# Minibinder mutations against cytochrome C

Target, cytochrome C from Caulobacteraceae: MTLMSKAATFGIVAGIMMATGAVAHEPGNLPNTPAGKAIKARHDNFKQIGAANKAISDELKKDAPDRKLIADNAAKLKTLTTQIPSWFPKGSGPESKLPTDAKPEVWTDPAKFSAAINRAQLEVSRLQQLAAAGDLDGVRGQSRAVGASCKSCHESFRVPRN

Starting minibinder: SSSSASDDGLSPEERAREAKFQEEMMEIVMDILEAKMAQVVKENPGMSALELNAVSLKLADELLKIVAAARAAQ

Backbone model:
């Protein structure tokens, strides 16, 4: 008997989601310039990070979590977080006058930004290792550390919206 | 083997102490990393975010080896 699961409407997805209220410049409406492409790509990529985190979180709530689903999504998180530095080329910040929530400090304090990215990369790599080993209790604990690293980076480098 | 995958082996107090220790060590490692990266940026003002991440990953790997060696020595 297959049970329908209800999708959670909060969690790590909400904590790392860029402001989606920029309706005039939805990802499909950004100009086809290097800055516009970068802003669209990182918006879409952070949505994928949020979706993978949510998939893990929702699955962990089940009585018999699917270890492969968790491991696949943790591997996806590792791939995405490894790519984060390439999503912030010079010229794609607020100076572009395009809709982005990235603070100027991403480019004016690159040492702090790099350290914040590395913390997230480290926490996700640990999550992936625990998930690949099938250690669900470890994954539960590490998911919280991943969330904390994402929130900390957002507080320093993302403009609050809504 | 297929032995039980429980979190036995640490009391709740031991687990809390270990978690706090891990968190404090992570904070120290990240502060050291940030300080080293500040020097890298100062010496290389034109370095891109991608290049900085590559340097930062190498430094983080070195710091993690130190932490792992310290843990193994206990």

All structures and outcomes described here were computed predictions, not experimental measurements.

## The helix faces around target Asn118 and Leu122

The first design put phenylalanine in place of Glu34, which lay against target Lys112, and tyrosine in place of Ser56, which hydrogen-bonded to target Asn118. The variant's predicted affinity decreased, so the starting binder remained the parent sequence. In a shifted pose, Phe34 only grazed the target, and Tyr56 rested on Asn118 without the hydrogen bond. The rings may have been too bulky for these polar sites, though neither was tested alone.

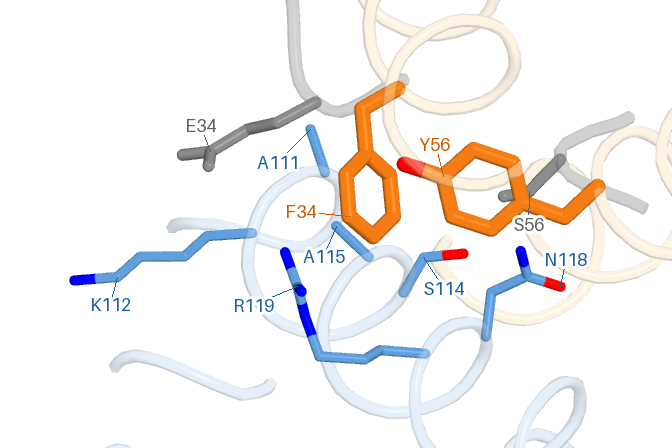
Tyrosine in place of Ser56 and phenylalanine in place of Glu34, with old side chains gray, new ones orange, and target residues, including Lys112 and Asn118, blue. Each close-up shows one of several predicted models, with close polar atoms joined by dashes; some don't hold up in repeat predictions, and the text doesn't count them.

The next design had isoleucine in place of both Met26, which touched target Leu122, and Ala60, which had no consistent partner. It was a keeper, predicted to bind better, and became the parent sequence. Ile26 met target Glu123, while Ile60 reached target Asn118 and Leu122, and binder Val29 also joined Leu122. Fuller burial of that leucine plausibly helped, but the two mutations could not be separated.

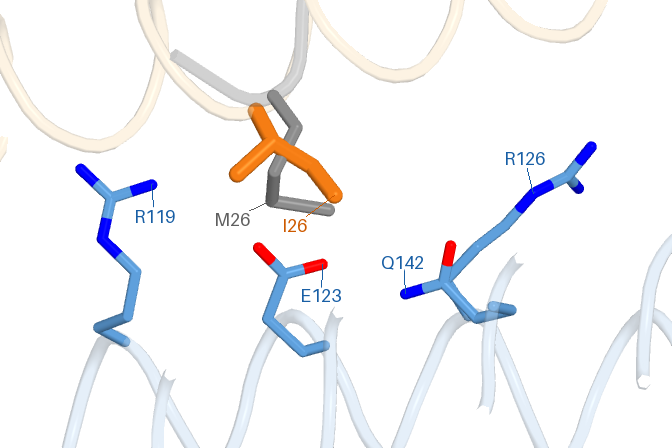
Isoleucine in place of Met26 near target Arg119, Glu123 and Arg126, with the old binder laid onto the new pose.

Tyrosine went in place of Leu33, which sat against target Asn118. This variant was predicted to perform far worse than the parent sequence and was discarded. It could not be placed reliably on the target, so no contacts explained the loss. One possibility is that a rigid ring did not fit there.

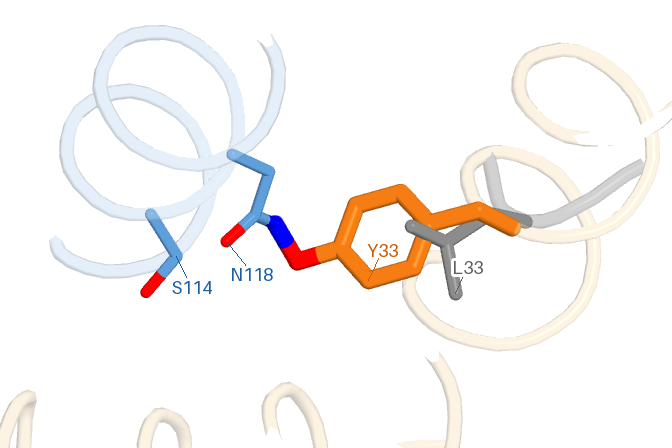
Tyrosine in place of Leu33, with target Ser114 and Asn118.

Arginine went in place of Met30, which touched target Asn118, Arg119 and Leu122. On this prediction, the mutation would make binding far stronger, and it was carried forward. Arg30 still lay along Arg119 and Leu122 and added a salt bridge to target Glu123, while a shift in pose brought binder Ile26 onto target Arg126. Arginine's long stem probably preserved the packing, and its new charge pair apparently outweighed repulsion from Arg119.

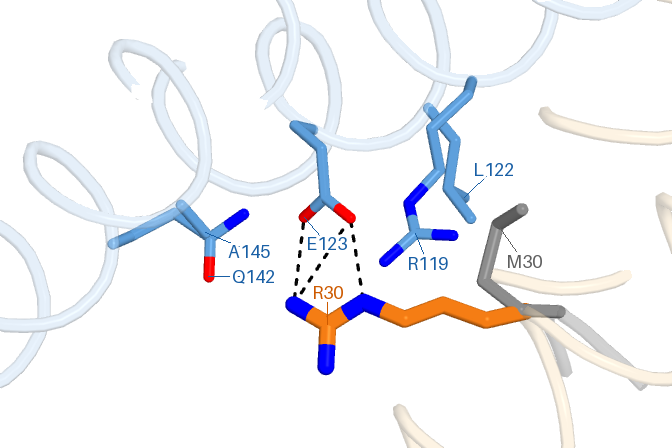
Arginine in place of Met30 among target Arg119, Leu122 and Glu123, with the old binder laid onto the new pose.

## Polar contacts with target Gln121, Glu123 and Arg126

Binder Asn53 touched target Pro85 and hydrogen-bonded to target Gln121 and the Thr82 backbone. With tyrosine in place of Asn53, predicted affinity decreased, and the parent sequence stood. Tyr53 lay against target Pro85, Ile117 and Gln121 but made neither hydrogen bond, suggesting that a small amide fitted this site better than a large ring.

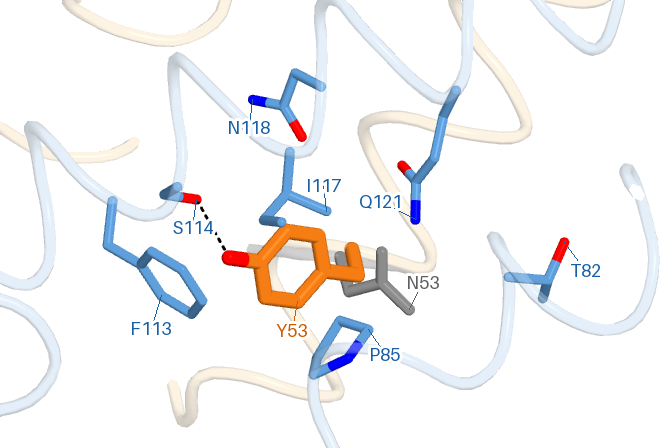
Tyrosine in place of Asn53, with target Thr82, Pro85, Ile117 and Gln121.

Another design placed aspartate in place of Ile26, which leaned on target Arg126. It was dropped, being expected to bind worse. Asp26 formed a salt bridge with Arg126, but the one between binder Arg71 and target Asp135 disappeared. A new charge pair may not have repaid that loss and the removal of nonpolar packing.

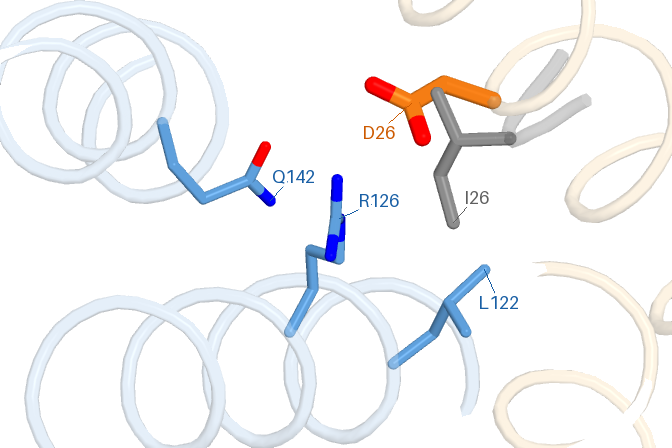
Aspartate in place of Ile26, with target Leu122, Arg126 and Gln142.

Leucine in place of Arg30, the partner of target Glu123, came with phenylalanine in place of Leu33, which touched target Asn118 and Leu122. The modelled variant performed far worse than the parent sequence and was set aside. Both new residues kept the old packing partners, but the Glu123 salt bridge was gone, and one from binder Glu34 to target Arg119 did not compensate. The lost charge, the ring at position 33, or both could have been responsible.

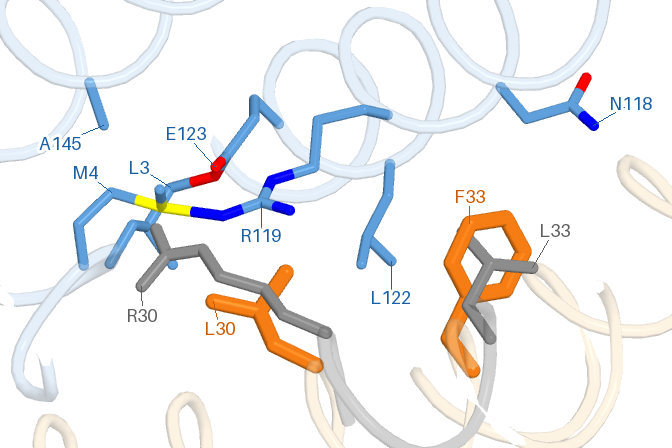
Leucine in place of Arg30 and phenylalanine in place of Leu33, with target Asn118, Arg119, Leu122 and Glu123.

Histidine was then tried in place of the salt-bridging Arg30, along with leucine in place of Ile60, which rested on target Gln121 and Leu122. The pair was predicted to make binding far weaker and was not kept. The binder shifted, His30 touched only target Arg119, and Leu60 hardly reached Gln121 and Leu122. Histidine, shorter and mostly uncharged, probably could not stand in for arginine, though Leu60 may have shared the blame.

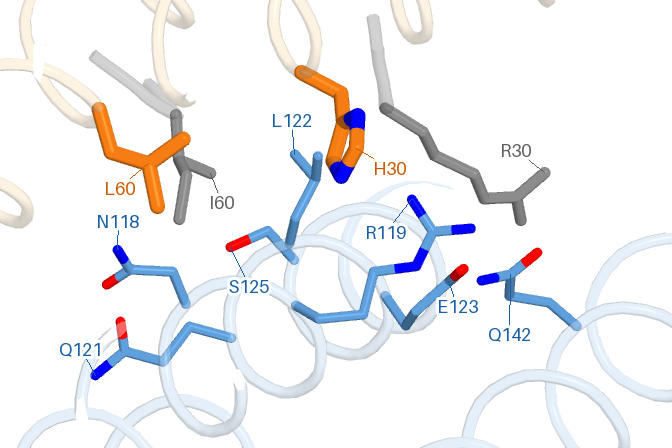
Histidine in place of Arg30 and leucine in place of Ile60, with target Arg119, Gln121, Leu122 and Glu123.

## The interface rim and the binder's N-terminal loop

One design combined lysine in place of Glu18, which had no stable contact, with methionine in place of Ala49, which grazed target Pro85. Its computed affinity increased, and both mutations entered the parent sequence. Lys18 remained unpaired, whereas Met49 reached target Pro110 and Phe113. Covering that hydrophobic patch was a plausible cause, although no variant isolated it.

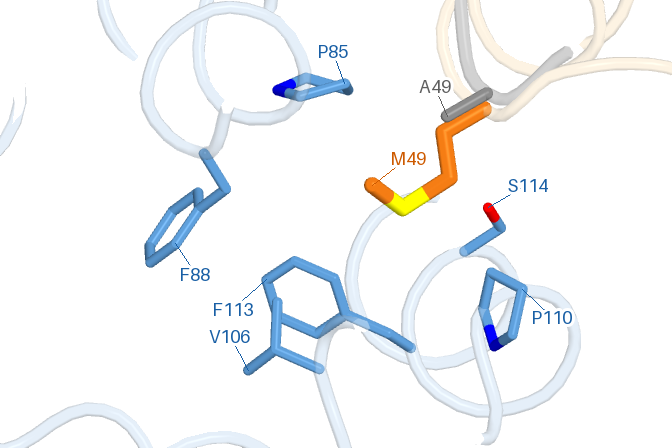
Methionine in place of Ala49, with target Pro85, Pro110 and Phe113.

Arginine in place of Ser3, a loop residue with no lasting contact, accompanied glutamine in place of Ala68, which brushed target Gln129. The prediction was essentially no gain and no loss, so neither was retained. Arg3 found no partner and Gln68 still only brushed Gln129, which probably explained the tie.

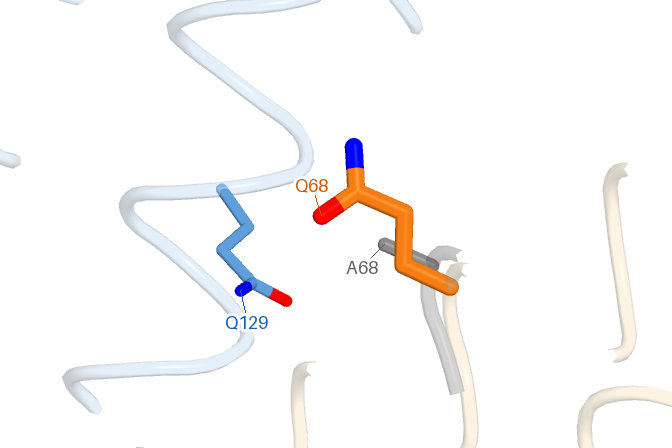
Glutamine in place of Ala68, with target Gln129.

Valine went in place of Ala5, another loop residue without a regular target partner. The variant was predicted to perform on par with the parent sequence, which stayed unchanged. Val5 did not engage the target either, so its extra nonpolar surface presumably went unused.

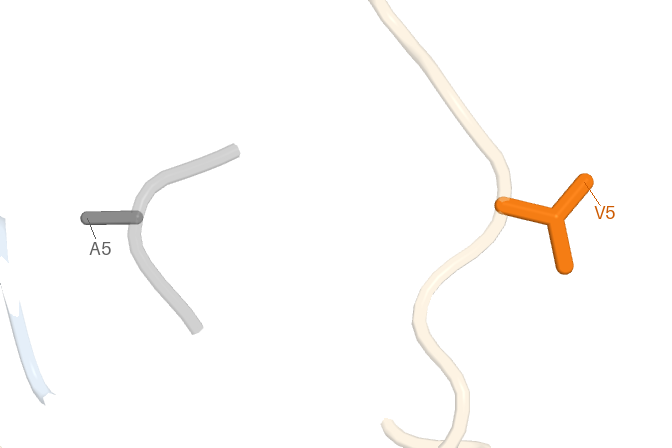
Valine in place of Ala5, with the old binder laid onto the new pose and no target residue near enough to draw.

## Packing along target Asn118 to Leu122

Arginine in place of Leu33, which contacted target Asn118 and Leu122, was paired with threonine in place of Val41, which skimmed target Ala111. On this prediction, binding would be about the same, and the parent sequence was kept. Thr41 remained marginal, while Arg33 held both contacts and approached target Arg119, a like charge. Binder Glu34 gained a salt bridge to Arg119 and binder Ser56 lost its hydrogen bond to Asn118, so gains and losses may have cancelled.

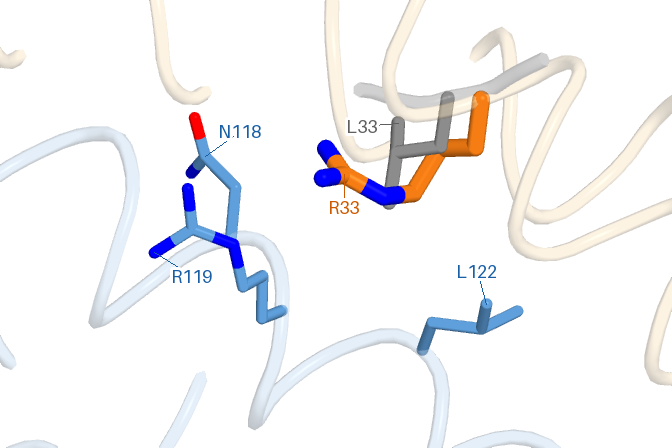
Arginine in place of Leu33, with target Asn118, Arg119 and Leu122.

Methionine returned in place of both Ile26, which lay on target Arg126, and Arg30, which paired with target Glu123. Predicted affinity decreased sharply, and the design was rejected. The binder moved, putting Met26 on target Arg119 and Leu122 and Met30 on target Ala115 and Arg119, while binder Val29 and Leu33 left Leu122. This fitted the idea that the Glu123 salt bridge helped hold the first helix in position.

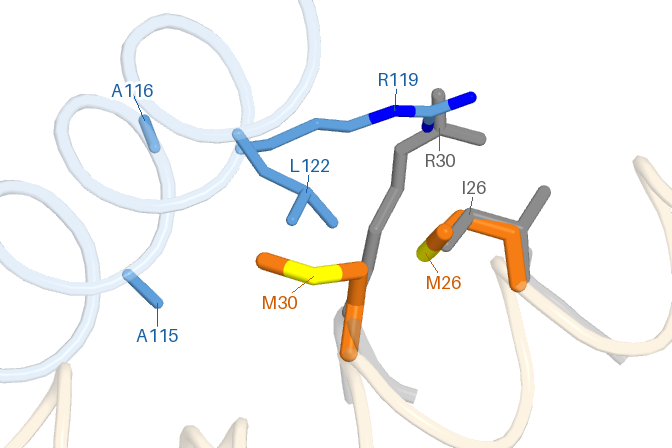
Methionine in place of Ile26 and Arg30 near target Ala115, Arg119 and Leu122, with the old binder laid onto the new pose.

The next design had glycine in place of Ser56, which hydrogen-bonded to target Asn118, and glutamine in place of Ile60, which touched target Gln121 and Leu122. It was dropped as a worse predicted binder. Gly56 scarcely met Asn118, and although Gln60 hydrogen-bonded to that residue's backbone and touched Leu122, the pose changed and binder Val29, Arg30 and Leu33 all lost Leu122. A polar group may have disturbed this cluster, and glycine may have loosened the helix.

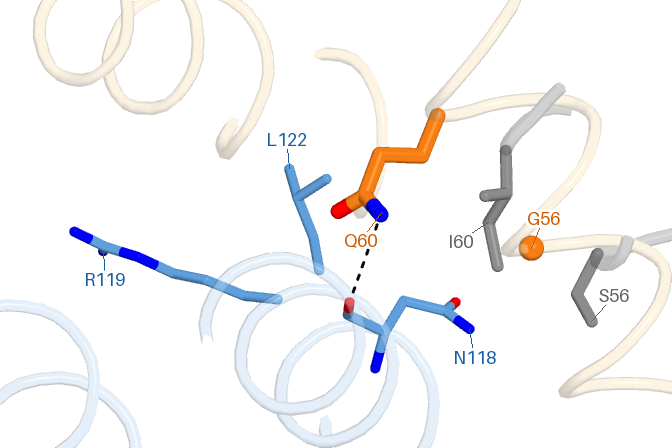
Glutamine in place of Ile60 and glycine in place of Ser56 near target Asn118 and Leu122, with the old binder laid onto the new pose.

Glutamate in place of Ser6, which had no settled contact, came with leucine in place of Ile60, the neighbour of target Gln121 and Leu122. The variant was predicted to perform far worse than the parent sequence and went no further. Glu6 stayed unengaged and Leu60 kept both neighbours, but binder Ser56 lost its packing against target Asn118, and binder Leu64 left target Ser125 and Arg126. Both Leu60 designs fared badly, hinting that isoleucine's branching mattered, although each carried a second mutation.

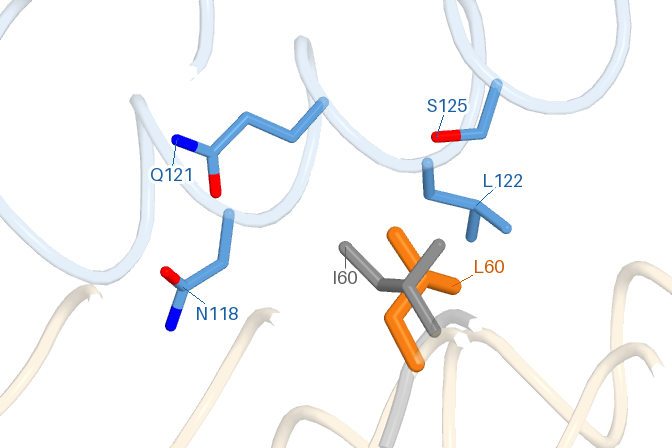
Leucine in place of Ile60, with target Asn118, Gln121, Leu122 and Ser125.

## Hydrogen-bond sites and the charged edge at target Asp135

Tyrosine in place of Asn53, which hydrogen-bonded to target Thr82 and Gln121, was combined with methionine in place of Arg71, which formed a salt bridge with target Asp135. Modelled affinity decreased, and neither mutation was kept. Tyr53 this time hydrogen-bonded to Gln121 and the backbone of target Thr81, while Met71 had no steady partner. Tyrosine had already been unfavorable alone, so the cost of losing the salt bridge was unclear.

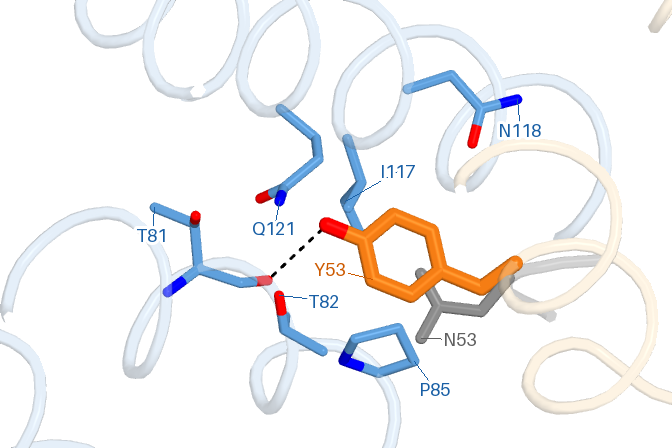
Tyrosine in place of Asn53, with target Thr81, Thr82, Pro85 and Gln121.

Asparagine went in place of Leu33, which lay against target Asn118 and Leu122, and glutamate in place of Arg71, the partner of target Asp135. This design was a keeper, predicted to bind better. Asn33 hydrogen-bonded to Asn118 while still touching Leu122, and Glu71 formed a salt bridge with target Arg126. Binder Lys18 and Gln22 now engaged Asp135, and binder Arg15 paired with target Asp137. The wider polar network probably helped, though neither mutation could be credited alone.

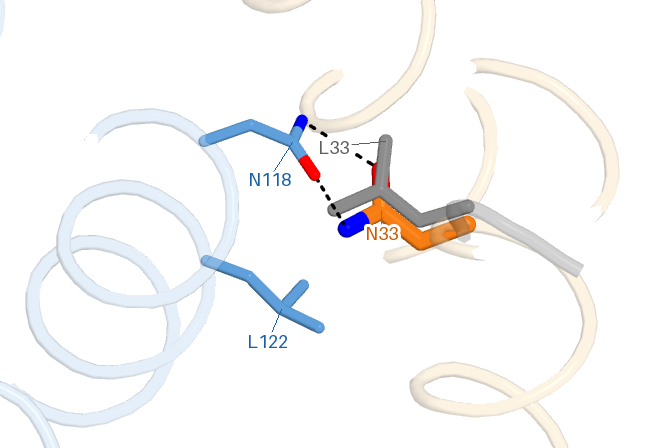
Asparagine in place of Leu33, with target Asn118 and Leu122.

## The whole interface

That design was the best overall, predicted to bind far better than the start. It carried the new residues Lys18, Ile26, Arg30, Asn33, Met49, Ile60 and Glu71.

Its sequence: SSSSASDDGLSPEERARKAKFQEEMIEIVRDINEAKMAQVVKENPGMSMLELNAVSLKLIDELLKIVAAAEAAQ

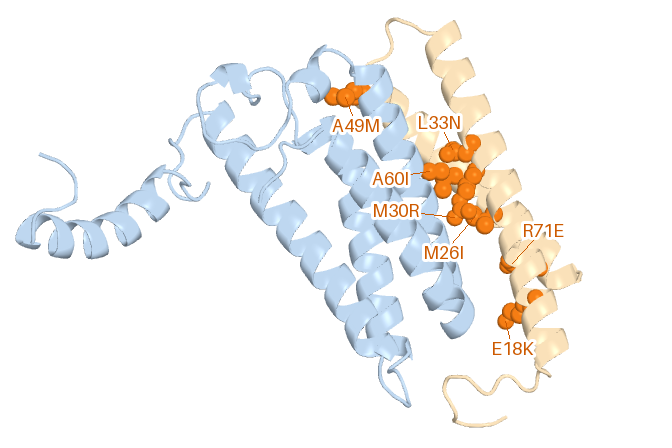
The whole final complex, with the target pale blue, the binder pale orange, and side chains that differ from the start as orange spheres.

The predictions favored a binder that surrounded target Leu122 with nonpolar surface, here from Val29, Ile60, Leu64 and the stem of Arg30, and paired with the polar residues nearby. The clearest single preference was arginine at binder position 30, long enough to pack while reaching target Glu123. Small polar side chains at positions 33, 53 and 56 suited target Asn118, Gln121 and the Thr82 backbone. At the edges, the favored designs had isoleucine at 26 against target Arg126, methionine at 49 on target Pro110 and Phe113, and complementary charges at 15, 18 and 71, though much of that evidence came from paired mutations.

The predictions disfavored aromatic rings at binder positions 33 and 53, aspartate at 26, and every design that replaced Arg30, Ser56 or Ile60. Mutations in the N-terminal loop brought no evident benefit, and a new salt bridge or hydrogen bond was often not enough when established packing was lost with it.